Scientist: The target is a transcriptional coactivator p15 (PC4) C-terminal domain-containing protein from Alphaproteobacteria.

Target sequence: MSNSDTDTIVATIPKNATEELRVTLTSYNGHPLVDLRLFTEYRSTGEIGPTRKGLTVSVALLPQIIAGLQDAEAEARQRGLL

Starting antibody Fv, numbered sequentially along each chain: VH: EVQLVQSGAEVKKPGESLKISCKGSGYTFTDDYIGWVRQMPGKGLEWMGIIDPEFGIIRYSPSFQGQVTISADKSITTAYLQWSSLKASDTAMYYCARLEKGFSTEAADLWGQGTLVTVSS VL: DIVMTQTPLSSPVTLGQPASISCRSSQSPSDSDGDKDLSWLQQRPGQPPRLLIYEASNRASGVPDRFSGSGAGTDFTLKISRVEAEDVGVYYCMQDYFRPDTFGGGTKVEIK

Predicted complex (target, then binder):
Amino acid sequence: MSNSDTDTIVATIPKNATEELRVTLTSYNGHPLVDLRLFTEYRSTGEIGPTRKGLTVSVALLPQIIAGLQDAEAEARQRGLL
Amino acid sequence: EVQLVQSGAEVKKPGESLKISCKGSGYTFTDDYIGWVRQMPGKGLEWMGIIDPEFGIIRYSPSFQGQVTISADKSITTAYLQWSSLKASDTAMYYCARLEKGFSTEAADLWGQGTLVTVSS
Amino acid sequence: DIVMTQTPLSSPVTLGQPASISCRSSQSPSDSDGDKDLSWLQQRPGQPPRLLIYEASNRASGVPDRFSGSGAGTDFTLKISRVEAEDVGVYYCMQDYFRPDTFGGGTKVEIK
């Protein structure tokens, strides 16, 4: 349950048949935030719901996070992992 | 000395408001979550909700959504649990607990001493 | 909500003898990477809860090695190899993978 009025799922990345990563843009108490979180199927309801596994950060950190991920991708390509 | 210290016991009547507190010290308050747990007399433990004090994000357990208000003031490293109108069924021990943020477990590794709330006419 | 079912409800034990407490979850509190988000708490009479075991099998700091946790899937066990007088109390399992976090109903350990 969340006390945010506006959440926007901007990406959904399948991990496997029952799990997915969601990137959600949200705002809380005037702070723009991004949440990266593992979602899974709750068997009792059949619905996909959030797990505790995730990270919430200020939107202001996105450029640094993106740069770090781009560096990781470049390193993975250099090593032949991609 | 890392600790959570709760406000003292309360004796209230139905319909009265109440706000109890949980003050963290000895650690960086915004590094971890604070959760509130109810223990009704002679009963087990039940999560009421969890707050991220860094952003004020609150996740209520469904049976407590709309029944209580959880809040935090990070400037004084304090979390709160609040009722606008107490009922006799709110008589219970209330604990706060610290839960680690991160990708490992949210083990409740630090607990307050408890606040006994008694609601009777 | 994920239901955590503990058995037995009460475990009277002779001093120095082992005790074993079971916890079953309605859905496995584990991701596909194998993390087991299952904790055990101890509540001695008149005291707040205390973390004993996290991630199914890891002892928290200061917990004696007579306490051990095990399990996988939906079935988890807390064992006390030799029960001592200070082990009297109620023991709870807890899952913290699914939201909301949920406790088991508790198991009372007492000396007979």

Colleague: Nothing here is measured; every structure and outcome is predicted.

Scientist: If the VL F98M variant were built, would it bind better than the starting design?

Colleague: Probably not; it is predicted to fall short. Phe98, in CDR-L3, rests against target Thr40 and Tyr42, whereas the methionine design cannot be placed with confidence. That patch may prefer a flat aromatic ring to a flexible chain. The start remains the running best.

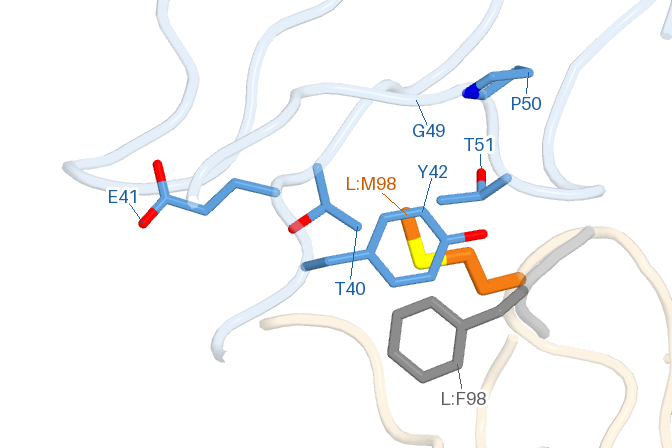
VL F98M, with the old side chain gray, the new one orange, and target residues including Thr40 and Tyr42 blue. Each close-up shows one of several predicted models, with close polar atoms joined by dashes; the discussion ignores those that don't recur across predictions.

Scientist: Is VH I58K likely to hurt the interaction?

Colleague: No, predicted binding stays about the same. Ile58, in CDR-H2, lies against target Asn3, while lysine only grazes target Met1, Ser2 and Tyr28. VH Gly56 and Gln65 also lose contacts with the target's N-terminus, suggesting that this segment contributes little. Isoleucine stays.

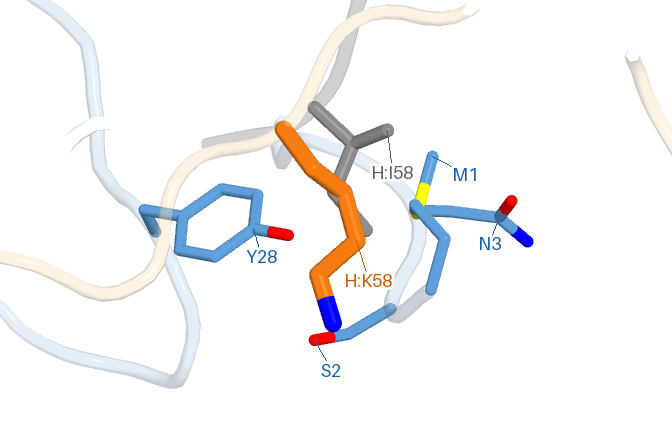
VH I58K beside target Met1, Ser2, Asn3 and Tyr28.

Scientist: What affinity change is expected for VH F55L?

Colleague: A predicted decrease. Phe55, also in CDR-H2, spans target Leu33 and Thr56, but the smaller leucine reaches only Thr56. The same two N-terminal contacts disappear as with I58K, where their loss is tolerated, so the missing hydrophobic contact with Leu33 is the likelier cause.

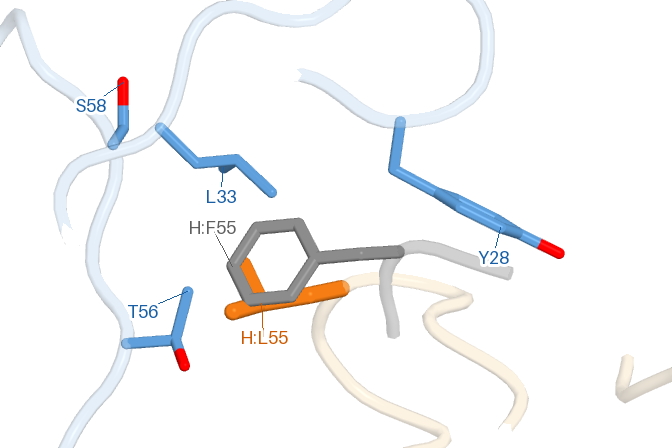
VH F55L with target Tyr28, Leu33, Thr56 and Ser58.

Scientist: Would a design with VH D32Y/VL N58T beat the running best?

Colleague: Yes, it is predicted to bind better, and both substitutions are carried forward. Neither position, in CDR-H1 and CDR-L2 respectively, touches the target consistently before or after. Elsewhere, VH Phe103 gains contact with target Lys53, while VL Asp31 loses its salt bridge to that lysine. These shifts don't explain the gain, and neither substitution can be credited alone.

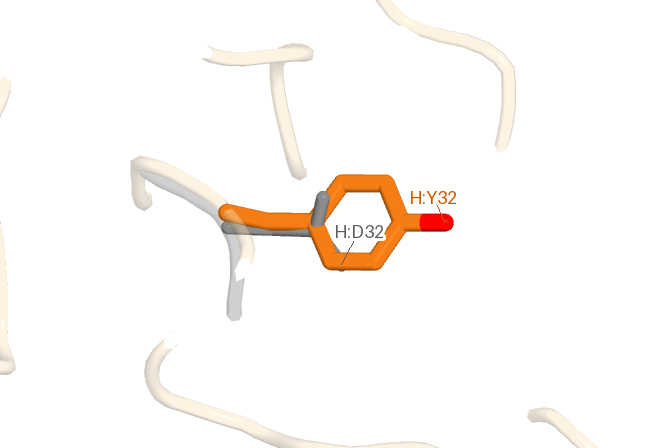
VH D32Y, with no target residue close enough to draw.

Scientist: Might VH E100D/F103K weaken binding?

Colleague: Yes, it is expected to. In CDR-H3, Glu100 has a backbone hydrogen bond to target Arg52, and aspartate keeps no stable contact. Phe103 lies against target Lys53 and Gly54; lysine trades that packing for a backbone hydrogen bond to Arg52. VL Asp96 also loses its salt bridge to Arg52. Replacing a ring with a positive charge near basic residues could be costly, but the two substitutions aren't separated.

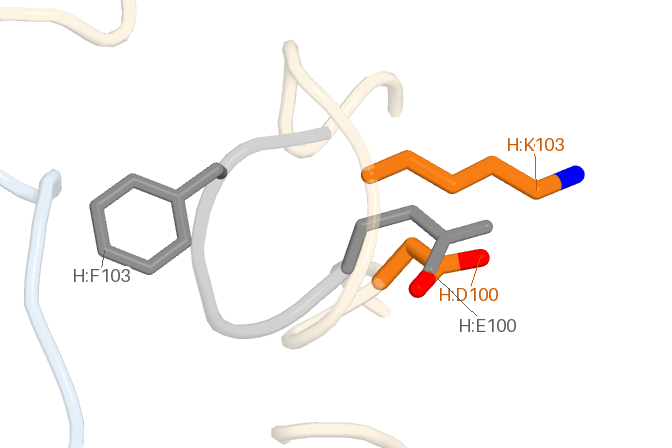
VH E100D/F103K, with the old binder laid onto the new pose and no target residue near enough to draw.

Scientist: How should affinity respond to VH I57Q?

Colleague: No change to speak of is predicted. Ile57, in CDR-H2, leans on target Tyr28. Glutamine keeps that contact and also reaches target Met1, and the salt bridge from VL Asp31 to target Lys53 returns. A polar side chain seems acceptable here, though the running best keeps isoleucine.

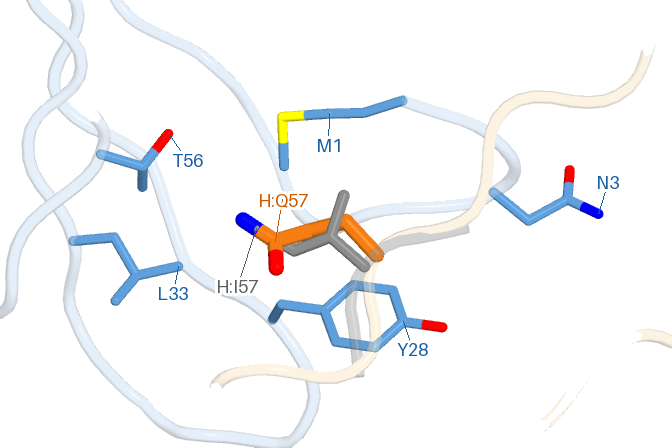
VH I57Q among target residues including Met1 and Tyr28.

Scientist: Assuming VL Y97T were built, would it outperform the running best?

Colleague: No, it is predicted to fall far short. Tyr97, in CDR-L3, nestles among target Leu38, Thr40, Thr51 and Lys53, and its backbone hydrogen-bonds to that of target Arg52. With threonine, no reliable binding arrangement emerges. A short, branched side chain presumably cannot fill the ring's space, even though it also carries a hydroxyl.

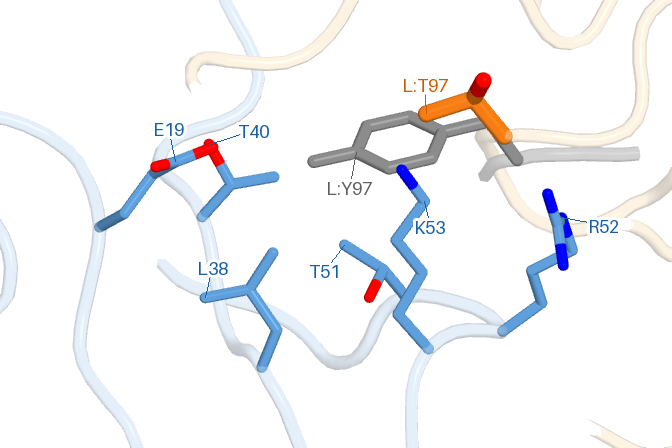
VL Y97T with target Glu19, Leu38, Thr40, Thr51, Arg52 and Lys53.

Scientist: Is VL S28D likely to harm the interaction?

Colleague: No, modelled binding is about level, and serine stays. Neither residue makes a lasting target contact from this CDR-L1 position. VL Asp31 regains its salt bridge to target Lys53 and VL Tyr97 hydrogen-bonds to target Glu19, without evident benefit.

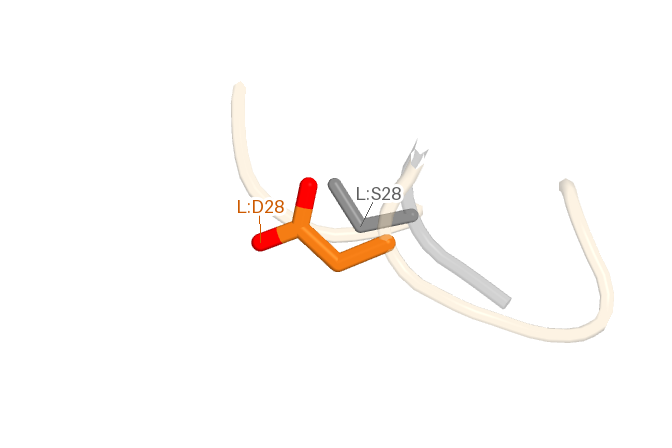
VL S28D, with no target residue within drawing range.

Scientist: What is the expected affinity change for VH E100K?

Colleague: An increase is predicted, making this the running best. Lysine keeps glutamate's backbone hydrogen bond to target Arg52. Elsewhere, VL Arg99 gains contact with target Pro50, and VL Asp31 pairs with target Lys53, though that bridge also returns in designs that don't improve. The contacts leave the gain largely unexplained; charge alone would argue against lysine near an arginine.

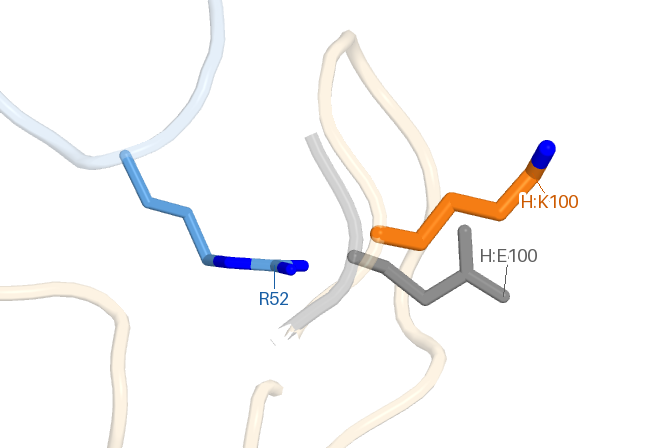
VH E100K beside target Arg52.

Scientist: Would VH F103W/S104T bind better than that design?

Colleague: Probably not; the prediction is weaker binding. Tryptophan keeps phenylalanine's contacts with target Lys53 and Gly54, reaches target Leu21 and Leu38, and adds a backbone hydrogen bond to target Arg52. Thr104 preserves serine's backbone bond to Arg52, while VL Arg99 shifts from target Pro50 to Arg52. More contact need not mean a better fit: either bulkier residue might strain CDR-H3.

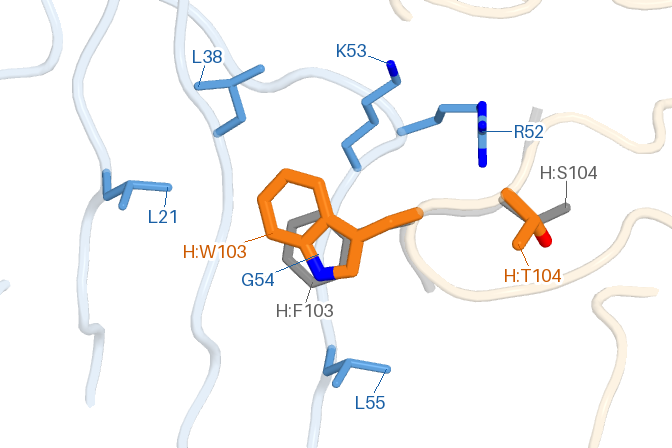
VH F103W/S104T with target Leu21, Leu38 and Arg52 through Leu55.

Scientist: Is VH G102N/VL D33N likely to hurt?

Colleague: Yes, predicted binding drops sharply. VH Gly102 makes a backbone-to-backbone hydrogen bond with target Gly54, whereas asparagine merely brushes that stretch. VL Asp33 forms a salt bridge with target Lys15, which neutral asparagine cannot. VL Arg99 also moves close to the like-charged target Arg52. Crowding at the glycine site and the lost charge pair are both plausible causes, and their shares are unknown.

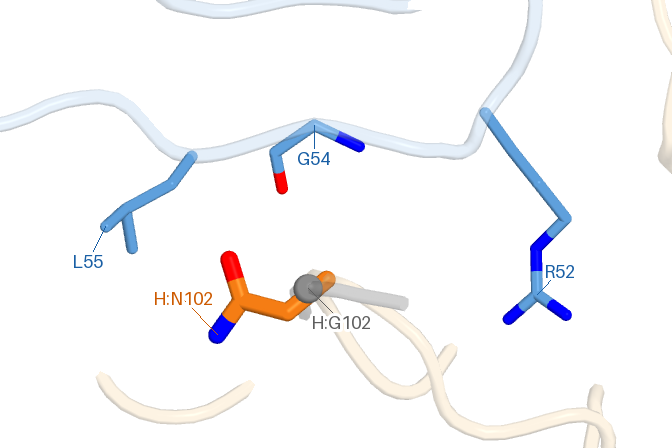
VH G102N beside target Arg52, Gly54 and Leu55.

Scientist: What should VH F103E do to affinity?

Colleague: A large decrease is expected. The ring's packing against target Lys53 and Gly54 gives way to a backbone hydrogen bond with target Arg52, and VH Lys100 loses its own bond to Arg52. An acid might look suited to these basic neighbours, but this single substitution suggests that the position needs nonpolar surface more than an opposite charge.

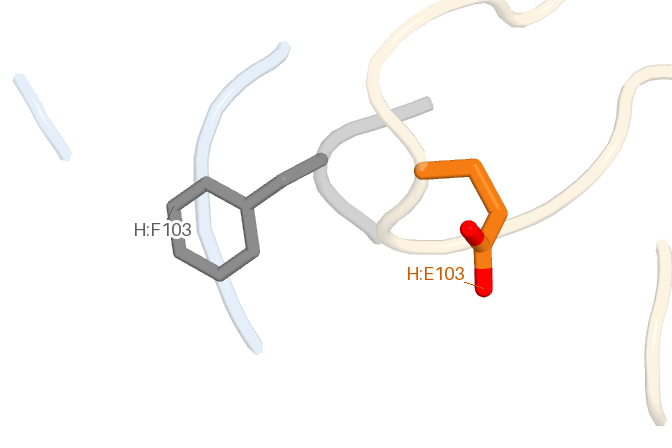
VH F103E, with the old binder superimposed on the new pose and no target residue close enough to draw.

Scientist: If VH A107G were made, would it beat the running best?

Colleague: Most likely, according to the prediction, and it is carried forward. Neither residue holds a target contact, but other parts of CDR-H3 gain hydrogen bonds: Thr105 and the Gly102 backbone to target Arg52, and the Phe103 backbone to target Lys53. VL Asp96 stops packing against Arg52. Glycine's backbone freedom may let the loop settle more snugly.

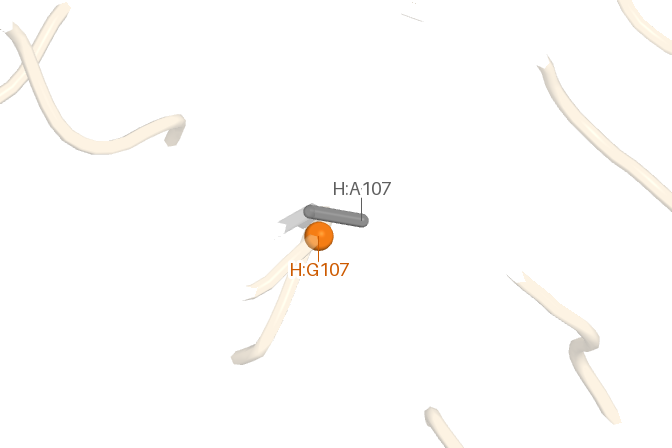
VH A107G, with no target residue near enough to show.

Scientist: Would VL S32K damage the interaction?

Colleague: No, computed binding is much the same, so serine stays. Ser32, in CDR-L1, hydrogen-bonds to target Asn16 and Glu19, while lysine finds no consistent partner. The new CDR-H3 hydrogen bonds also go, but VH Phe103 reaches target Leu21 and Leu38, and VH Tyr33 meets target Arg52. That packing may offset the losses.

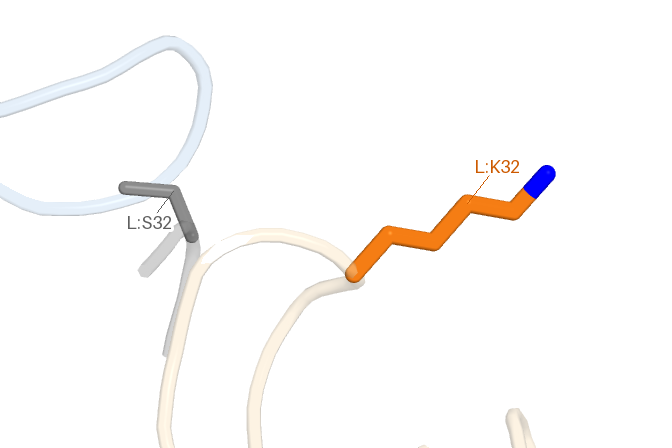
VL S32K, with the old binder overlaid on the new pose and no target residue within drawing range.

Scientist: What affinity change is expected from VL R99T?

Colleague: Essentially none is predicted, and arginine stays. Arg99, in CDR-L3, touches target Pro50 and Arg37, bringing two positive charges together. Threonine gives up both the packing and the repulsion, which may cancel, and keeps the backbone hydrogen bond to target Tyr42. VL Asp101 gains a salt bridge to target Arg52, while CDR-H3 loses some contacts.

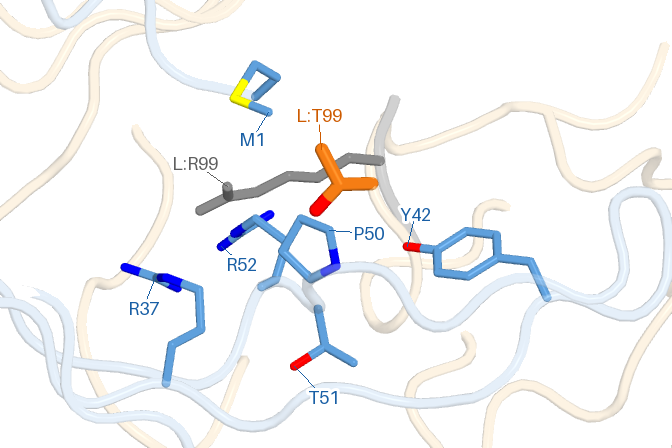
VL R99T among target residues including Arg37, Tyr42 and Pro50.

Scientist: Would VL D96E/F98Y come out ahead of the running best?

Colleague: Probably not; they are predicted to be even, so neither substitution is kept. Glu96 retains aspartate's salt bridge to target Arg52 but not its backbone hydrogen bond. Tyr98 covers target Thr40 and Tyr42 as phenylalanine does. Set beside F98M, this fits a preference for an aromatic ring, although the paired substitutions could mask each other.

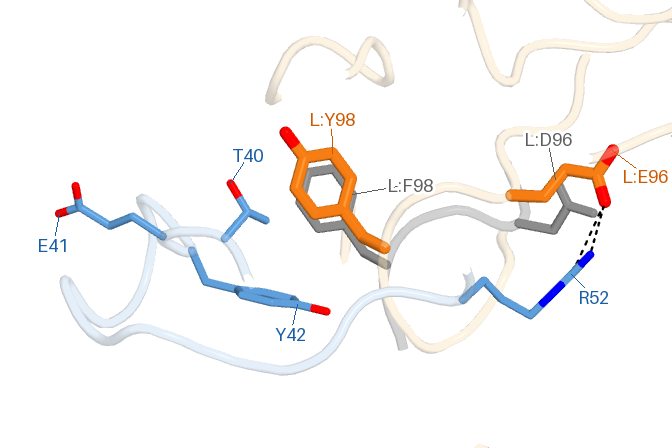
VL D96E/F98Y with target Thr40, Glu41, Tyr42 and Arg52.

Scientist: Is VH F103T likely to weaken the interaction?

Colleague: Yes, that is the prediction. In the running best, Phe103 contacts target Leu36, Lys53, Gly54 and Leu55. Threonine holds only Lys53, through packing and the existing backbone hydrogen bond, and VH Gly102 loses its bond to target Gly54. The ring probably both covers the leucines and steadies its own loop.

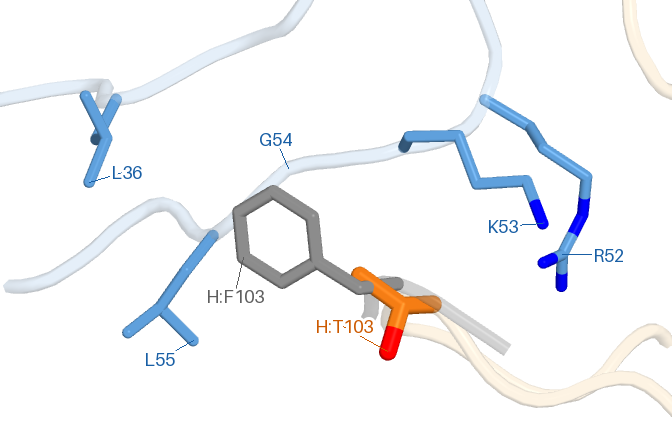
VH F103T with target Leu36 and Arg52 through Leu55.

Scientist: Which design is best overall?

Colleague: The one carrying VH D32Y/E100K/A107G and VL N58T. It is predicted to bind far better than the start, with a confidently modelled interface.

Its sequence is: VH: EVQLVQSGAEVKKPGESLKISCKGSGYTFTDYYIGWVRQMPGKGLEWMGIIDPEFGIIRYSPSFQGQVTISADKSITTAYLQWSSLKASDTAMYYCARLKKGFSTEGADLWGQGTLVTVSS VL: DIVMTQTPLSSPVTLGQPASISCRSSQSPSDSDGDKDLSWLQQRPGQPPRLLIYEASTRASGVPDRFSGSGAGTDFTLKISRVEAEDVGVYYCMQDYFRPDTFGGGTKVEIK

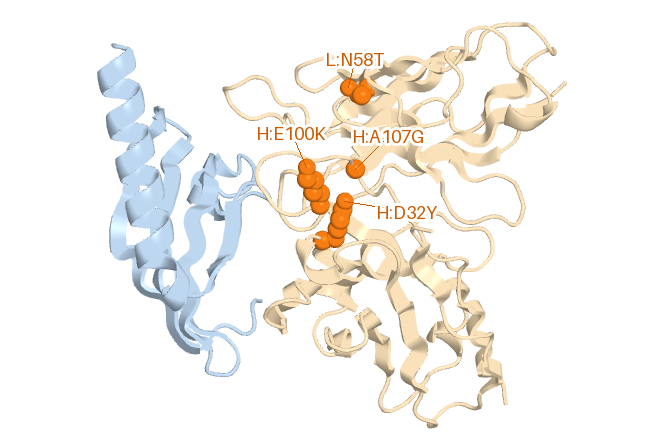
The whole final complex, with the target pale blue, the binder pale orange and side chains that differ from the start as orange spheres.

Scientist: What does this target want from a binder?

Colleague: The predictions favor aromatic packing around a hydrogen-bonded grip on target Arg52 through Gly54. That means tyrosine at VL 97, phenylalanine or perhaps tyrosine at VL 98, and phenylalanine at VH 55 and 103. Acidic side chains meet the target's basic ones: VL Asp31, Asp35 and Asp37 pair with Lys53, VL Asp96 with Arg52, and VL Asp33 with Lys15.

They also favor lysine at VH 100, glycine at VH 107, and VH Tyr32 together with VL Thr58, apparently through indirect effects. VH 57 and 58 and VL 28, 32 and 99 each tolerate the alternative tried. The predictions argue against smaller or charged replacements for the interface rings, against enlarging VH 103 and 104 together, and against giving up both VH Gly102 and VL Asp33.